The target was a rhamnogalacturonan lyase domain-containing protein from Caballeronia, with the sequence: MPGSVPIRMADPYRHGGHCSLDLVNGQPAPVGRLRVNRQARLEVAGWAFNDVRMPDETNFVLGTSAVQYRAPVARRTSRPDVAEYFKIASLVDSGYDGDFSLSNVPDGTYDVYILMRIKTAVTMCHLRRKLQVTSE

The starting binder was a nanobody, numbered sequentially rather than by an antibody scheme: QVQLQESGGGLVQAGGSLRLSCAASGSIDDNFILGWYRQAPGKLRELVAAIFYNGSIIYADSVKGRFTISRDNAKNTVYLQMNSLKAEDTAVYYCNAVTLSINGTIDYWGQGTQVTVSS

Computed backbone of the complex, before any changes:
């Protein structure tokens, strides 16, 4: 997460939305705890949406009770399978992928989220994974 | 392999309630979306409700406020609580487990259970 610093949010957010973590570093995302070396890149892919309107901002978030590290996802990707399953045409753009450096993220265990903003409304979608960042 | 088996269907009067169960006979990992679909005679199969591993839920508009999907991971079972049933809810209800992964869709379907709502 290049340039990541602890950020205290002034604006409130709500837990919600719909999200999935499909791949981590090219492999199906493990259940529960994910272990990554902070010197390796973290590649993620999945899908996320909150509403039929795609969000203005989408971020990948690593968080503890004290701090969050956020980075924008690289791009939205095409997911016609998601749109077809839910019968909502706008979800064709629900995919995300990202490629992040963890060099500025301290060793530790983090909750993993997709943060989505539509105008002033901020929704945090919990991916129900723990990311364990280690030096080796 | 996952096999899905529905139970709990039957005949019920309008305004009544039923609880459907779907037992899985294999491991469902947390990439699977669990759901209920239904198909009435002469109509296409439609999504009723879906539940994600993270606990988020989607309902069809026609059942919002009346139906509740839930899961028990220890029993490998998904449930559909159907309240305030209407004649329009008459259908065969199918349990579904699906992964919507970048590498392709994998889905499993039960054989279905009949729900009949009498006036």
């Amino acid at each position: 997460m290049p340039g990541s610093v602890p950020i205290r949010m002034a604006d409130p957010y709500r837990h919600g939305g719909h999200c999935s973590l499909d791949l981590v570093n090219g492999q199906p995302a493990p259940v529960g705890r994910l272990r990554v070396n902070r010197q390796a890149r973290l590649e993620v892919a999945g899908w996320a949406f909150n509403d039929v309107r795609m969000p203005d901002e989408t971020n990948f978030v690593l968080g503890t009770s004290a701090v969050q590290y956020r980075a924008p996802v690289a791009r939205r990707t095409s997911r016609p399978d998601v749109a077809e399953y839910f019968k909502i045409a706008s979800l064709v753009d629900s995919g995300y992928d990202g490629d992040f450096s963890l060099s500025n993220v301290p060793d530790g265990t983090y909750d993993v989220y997709i943060l989505m903003r539509i105008k002033t409304a901020v929704t945090m979608c919990h991916l129900r994974r723990k990311l364990q960042v280690t030096s080796e | 392999q996952v096999q899905l088996q529905e139970s709990g269907g039957g005949l019920v009067q309008a305004g009544g309630s039923l609880r459907l169960s779907c037992a899985a006979s294999g491991s469902i990992d947390d990439n699977f979306i669990l759901g209920w679909y239904r198909q009435a005679p002469g109509k296409l199969r439609e999504l009723v409700a879906a539940i994600f591993y993270n606990g988020s839920i989607i309902y069809a508009d026609s059942v919002k406020g009346r139906f509740t999907i839930s899961r028990d991971n220890a029993k490998n079972t998904v449930y559909l609580q159907m309240n305030s049933l209407k004649a329009e809810d008459t259908a065969v209800y199918y349990c579904n487990a699906v992964t919507l992964s970048i590498n392709g869709t994998i889905d499993y379907w039960g054989q279905g259970t009949q729900v009949t709502v009498s006036s």

All structures were computed, and the changes in binding inferred from them are predictions that no experiment has checked.

The first step made Leu100→Thr + Ile102→Leu in the binder's CDR3. Leu100 had packed against target Val82, Tyr85 and Phe86 and formed a backbone hydrogen bond with Arg79, while Ile102 had rested on target Leu23 and Ala45. The modelled interaction became weaker, and the starting design remained the baseline. The variant had no reliable binding pose. A short, polar threonine may have covered the hydrophobic patch poorly, although the altered branching at position 102 could also have mattered.

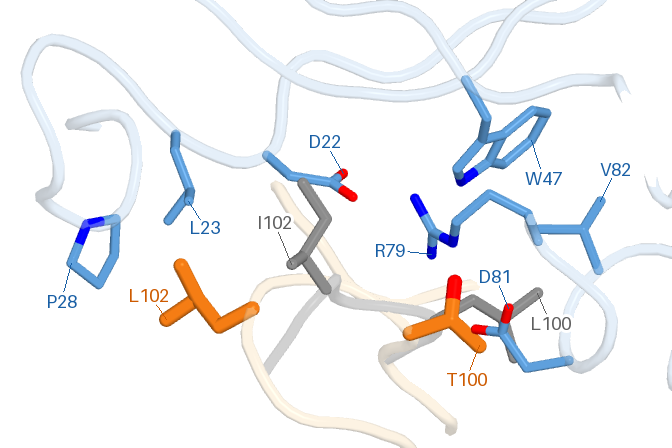
Leu100→Thr + Ile102→Leu, overlaid on the earlier pose near target Leu23, Trp47 and Val82, with old side chains gray, new ones orange and target residues blue. The close-ups each come from a single predicted structure, whose polar contacts are dashed; a bond that most other predictions lack is treated as absent in the text.

The second step combined Asp30→Glu + Asn31→Asp + Gly104→Arg + Asp107→Leu. In CDR1, Asp30 had grazed target Val31 and Asn31 had hydrogen-bonded to target Arg129; neither CDR3 residue had made a lasting contact. The set was expected to enhance affinity greatly and became the baseline. Asp31 formed a salt bridge with target Arg129, Glu30 lightly touched target Val31 and Arg128, Arg104 lay against target Pro28, and Leu107 brushed target Tyr85. Binder Leu47 and Asn96 also gained packing against target Phe86 and Tyr85, respectively. Pairing a carboxylate with arginine plausibly helped, but its effect could not be separated from the added packing.

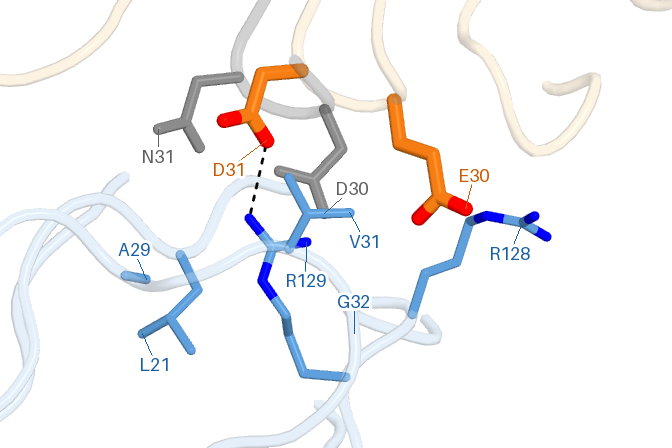
Asp30→Glu + Asn31→Asp beside target Val31, Arg128 and Arg129.

Next came Ile33→Tyr + Asn96→Ser + Val98→Leu + Ile102→Asn. Ile33 in CDR1 had contacted target Trp47. In CDR3, Asn96 and Val98 had packed against target Tyr85, with Asn96 also hydrogen-bonding to it, and Ile102 had covered target Asp22, Leu23 and Ala45, with a backbone hydrogen bond to Asp22. Predicted binding weakened sharply, and the baseline was retained. The variant could not be placed with confidence. Asparagine probably suited the nonpolar surface opposite position 102 poorly, and larger residues at 33 and 98 may have crowded the target's aromatic rings.

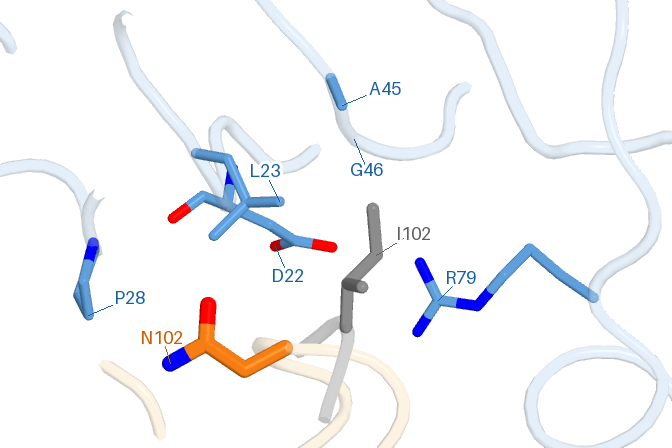
Ile102→Asn near target Asp22, Leu23 and Ala45.

The fourth step introduced Gly55→Arg + Ile57→Thr in CDR2, where Gly55 had made no persistent contact and Ile57 had only skimmed target His18. The modelled interaction grew stronger, and both mutations were carried forward. Arg55 found no stable partner and Thr57 kept the same marginal contact, although binder Ala50 now packed against target Phe86. The mutated residues' own contacts did not explain the gain.

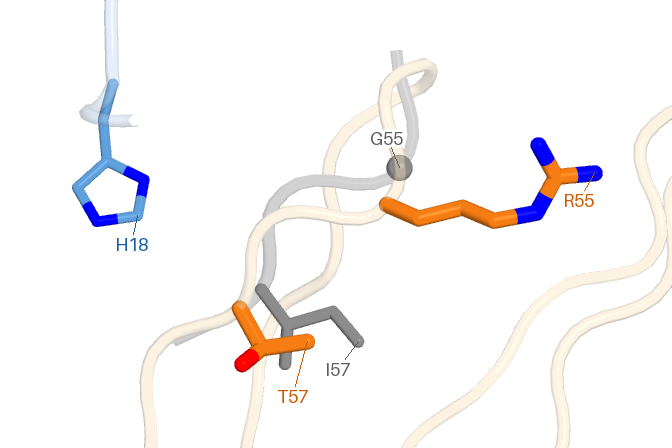
Gly55→Arg + Ile57→Thr, shown with target His18.

Asp29→Asn + Phe52→Lys + Asn54→Val + Ser101→Arg followed. Phe52 in CDR2 had sat against target His18, Trp47 and Phe86. The others had made only glancing contacts: Asp29 with target Val31, Asn54 with target Gly17, and Ser101 with target Asp22, Arg79 and Asp81. This combination was expected to reduce affinity substantially and was dropped. No dependable pose emerged. The likeliest cause was the exchange of a well-packed phenyl ring for a charged lysine, which is costly to bury.

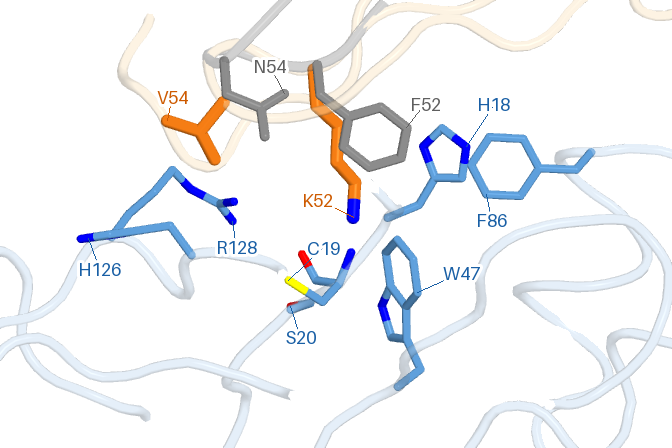
Phe52→Lys + Asn54→Val, superimposed on the earlier pose near target His18, Trp47 and Phe86.

The sixth step, Asn103→Gly + Ile106→Thr, altered CDR3 residues that had not consistently touched the target. The result was a stronger modelled interaction and a new baseline. Neither replacement engaged the target, so contacts offered no explanation. Glycine might have eased a turn in the loop, and threonine might have suited an exposed position better.

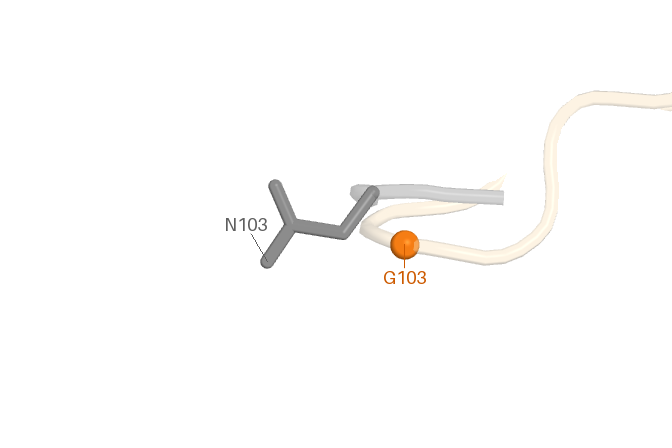
Asn103→Gly, with no target residue near enough to be shown.

The seventh step paired Ala50→Tyr + Leu100→Lys. Ala50 in CDR2 had abutted target Phe86. Leu100 had nestled among target Trp47, Val82, Tyr85 and Phe86, with backbone hydrogen bonds to Trp47 and Arg79. A large reduction in affinity was predicted, leaving the baseline unchanged. The binder's placement became uncertain. Tyrosine may have been too bulky for the space alanine occupied, and lysine would have brought a charge into a largely nonpolar site.

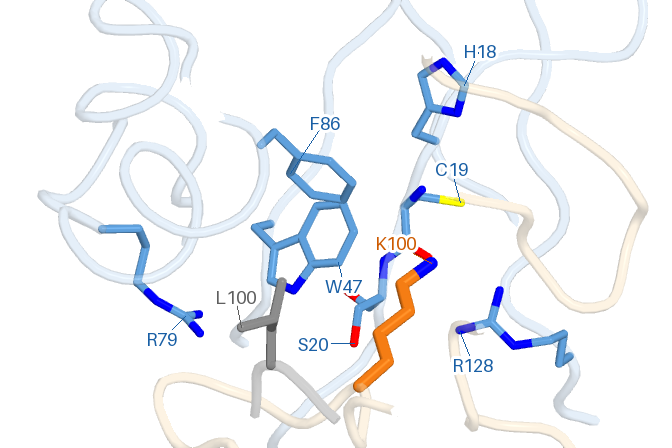
Leu100→Lys, laid over the earlier pose near target Trp47, Arg79 and Phe86.

In the eighth step, the mutations were Gly35→Met + Asn96→Leu + Val98→Ile + Leu100→Phe. All the original residues had touched target Tyr85: Gly35 in CDR1 faintly, Asn96 through packing and a hydrogen bond, and Val98 and Leu100 through packing. The modelled interaction was much weaker, and the set was discarded. Met35 reached target Phe86, Leu96 and Ile98 still met target Tyr85, and Phe100 kept leucine's packing partners while adding target Asp81. Binder Glu30 gained a salt bridge to target Arg128, and binder Ile33 reached target Phe86. However, the hydrogen bonds from positions 96 and 100 disappeared, as did the packing of framework Tyr37 against target Tyr85. The extra bulk seemed to have disturbed a close fit for which the new contacts could not compensate.

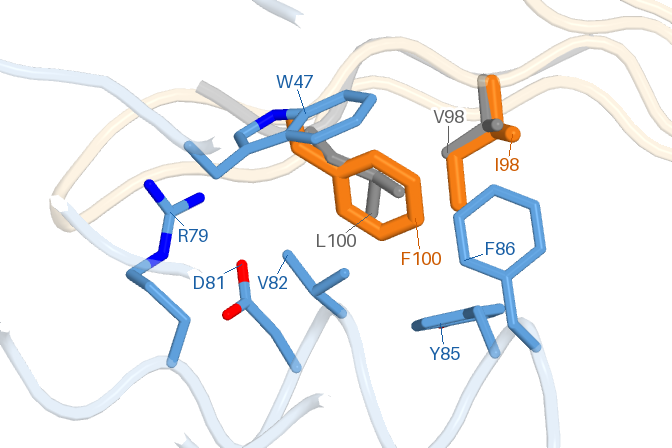
Val98→Ile + Leu100→Phe among target Trp47, Val82, Tyr85 and Phe86.

Asp29→Glu + Leu100→Pro was then tested. Asp29 in CDR1 had just reached target Val31, whereas Leu100 had supplied both hydrophobic packing and backbone hydrogen bonds around target Trp47. Expected affinity fell steeply, so the baseline stood. Modelling gave no trustworthy arrangement of the complex. Proline lacks an amide hydrogen, restricts the backbone and has less reach than leucine, so it could have compromised both roles.

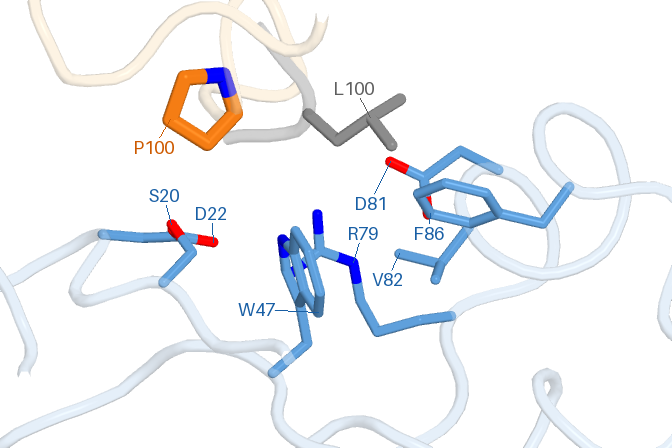
Leu100→Pro, overlaid on the earlier pose beside target Trp47, Arg79 and Val82.

The tenth step made Asp31→Asn + Ile58→Lys. In the baseline, Asp31 had formed salt bridges with target Arg128 and Arg129, and Ile58 in CDR2 had leaned on target His18, Phe49 and Phe86. The pair made the modelled interaction far weaker and was not kept. Asn31 only brushed target Val31 and Arg129, and Lys58 retained only target Phe86. Elsewhere in the binder, Glu30 traded its backbone hydrogen bond to target Arg128 for a salt bridge, Ile33 met target Tyr85, Thr105 hydrogen-bonded to target Asp81, and Ala50 lost target Phe86. The result agreed with the second step in suggesting a benefit from Asp31, but reduced hydrophobic packing at 58 was an equally plausible cause.

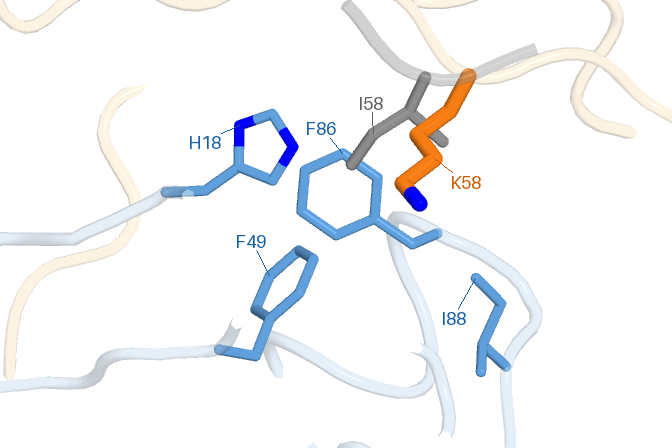
Ile58→Lys near target His18, Phe49 and Phe86.

The next set was Asp29→Leu + Leu34→Gln + Ala50→Lys + Ser56→Lys. In CDR1, Asp29 and Leu34 had lightly touched target Val31 and Tyr85, respectively. In CDR2, Ala50 had contacted target Phe86 and Ser56 had hydrogen-bonded to target His18. These mutations were expected to reduce affinity markedly and were set aside. The binding mode was unresolved. Long, charged lysines may not have fitted where small residues approached the target, and glutamine at 34, normally an inward-facing position, may have unsettled the nanobody's core.

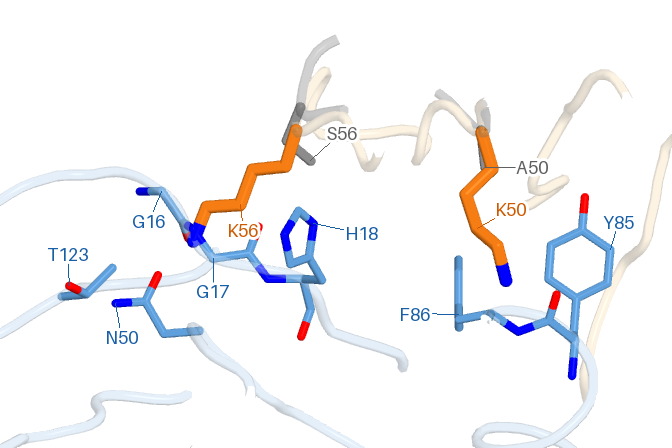
Ala50→Lys + Ser56→Lys, superimposed on the earlier pose near target His18, Tyr85 and Phe86.

The twelfth step tested Glu30→Arg + Ala50→Gln. Glu30 had made a backbone hydrogen bond with target Arg128, and Ala50 had lain against target Phe86. The modelled interaction weakened greatly, and the baseline was kept. No convincing pose was found. Arg30 could have been repelled by target Arg128 and Arg129, while glutamine, like tyrosine and lysine before it, may have been too large for position 50.

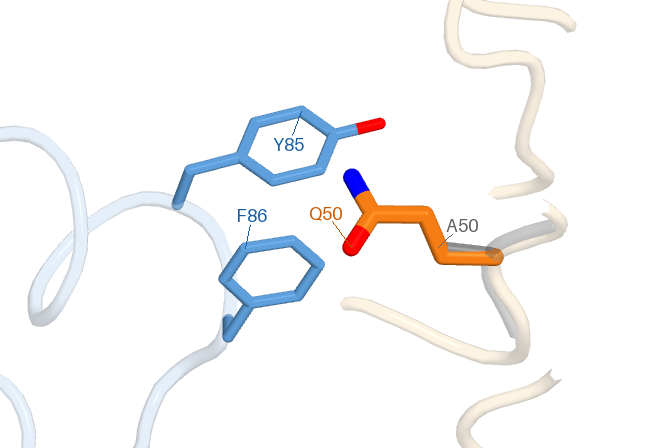
Ala50→Gln, laid over the earlier pose beside target Tyr85 and Phe86.

Asp31→Glu + Val98→Phe changed the binder residue that had paired with target Arg128 and Arg129 and one that had packed against target Tyr85. Affinity was predicted to be much lower, and neither mutation was adopted. Glu31 bridged only to target Arg129. Phe98 still touched target Tyr85, but binder Asn96 lost its packing on that ring, and binder Ala50 lost target Phe86. Side-chain size apparently mattered even with charge and hydrophobic character preserved, though either mutation could have dominated.

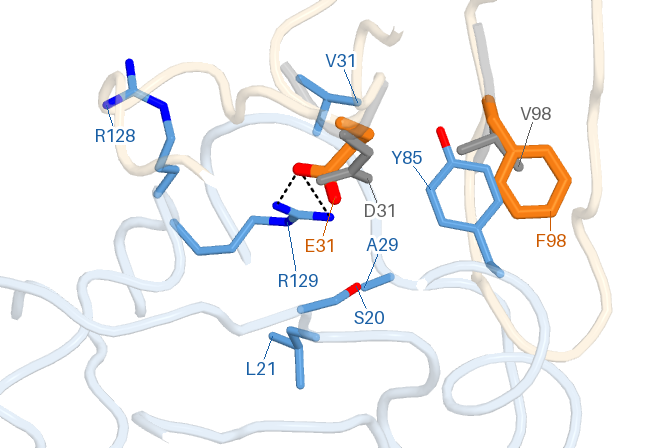
Asp31→Glu + Val98→Phe with target Tyr85, Arg128 and Arg129.

The fourteenth step combined Phe52→Asp + Asn54→Asp + Thr57→Val + Leu100→Tyr. Phe52 and Leu100 had both pressed against target Trp47 and Phe86, while Asn54 and Thr57 had grazed target Gly17 and His18, respectively. The modelled interaction was far weaker than that of the baseline, which stayed in place. The new contacts could not be assigned reliably. Aspartate was probably a poor substitute for an aromatic ring at 52, and tyrosine, like phenylalanine earlier, may have been the wrong shape for position 100.

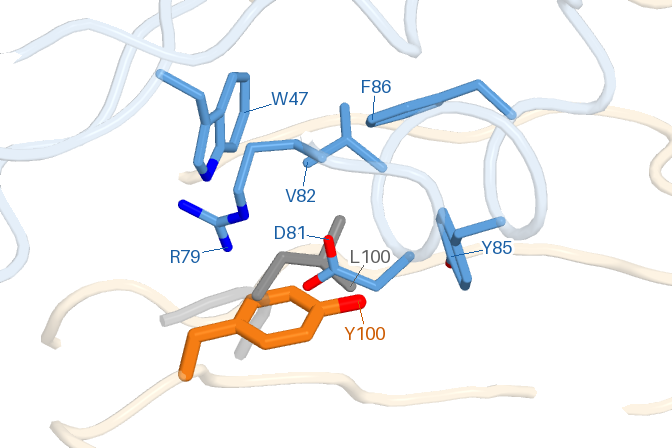
Leu100→Tyr, overlaid on the earlier pose among target Trp47, Val82, Tyr85 and Phe86.

The fifteenth step introduced Ser56→Arg + Val98→Leu. Ser56 had hydrogen-bonded to target His18, and Val98 had rested on target Tyr85. The pair was expected to reduce affinity severely and was rejected. The variant lacked a well-defined position on the target. Arginine may have been unable to reproduce serine's short-range bond, and crowding at 98 would fit the losses seen with every larger residue tried there.

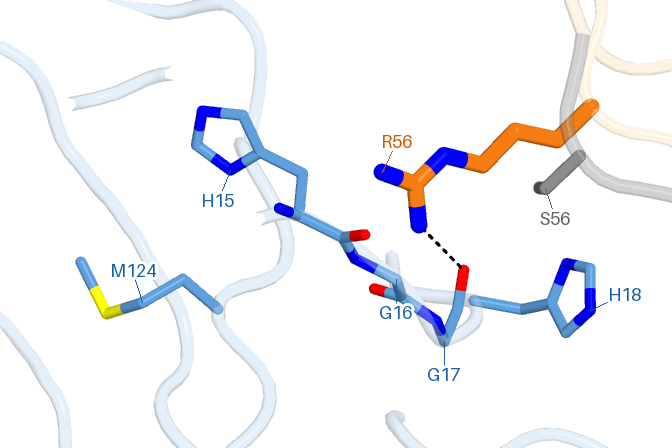
Ser56→Arg near target Gly16, Gly17 and His18.

The best design was the baseline set in the sixth step, carrying Asp30→Glu + Asn31→Asp + Gly55→Arg + Ile57→Thr + Asn103→Gly + Gly104→Arg + Ile106→Thr + Asp107→Leu. Its interface was modelled with confidence, and its predicted interaction was much stronger than that of the starting nanobody. Its sequence was: QVQLQESGGGLVQAGGSLRLSCAASGSIDEDFILGWYRQAPGKLRELVAAIFYNRSTIYADSVKGRFTISRDNAKNTVYLQMNSLKAEDTAVYYCNAVTLSIGRTTLYWGQGTQVTVSS

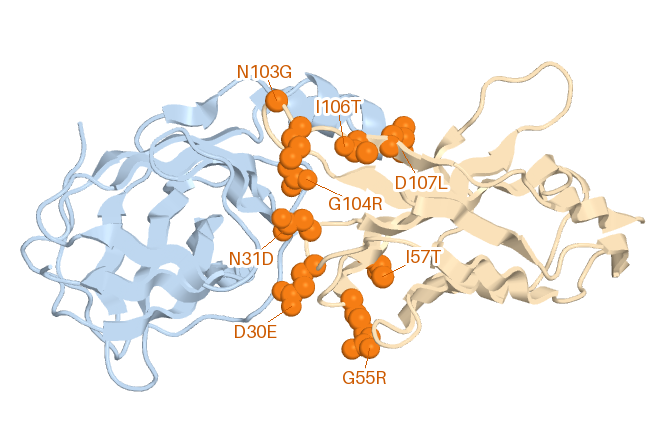
The whole final complex, with the target pale blue, the binder pale orange and side chains that differ from the start as orange spheres.

Overall, the predictions favored closely fitted hydrophobic coverage of target Trp47, Tyr85 and Phe86, although mutations always came in groups and single-position preferences remained inferences. On the binder, this meant leucine at 100, an aromatic ring at 52, aliphatic Ile33 and Ile58, and compact Ala50 and Val98, supported by framework Tyr37 and Leu47. Binder Ile102 extended the packing to target Leu23 and Ala45. Around this core, short polar side chains were favored: binder Asp31 opposite target Arg128 and Arg129, binder Ser56 opposite target His18, and binder Asn96 opposite target Tyr85. The accepted mutations all lay outside the hydrophobic core. The predictions argued against enlarging binder positions 50, 56 or 98, placing charges at 52 or 58, replacing Leu100 or Ile102, and removing negative charge from beside target Arg128 and Arg129.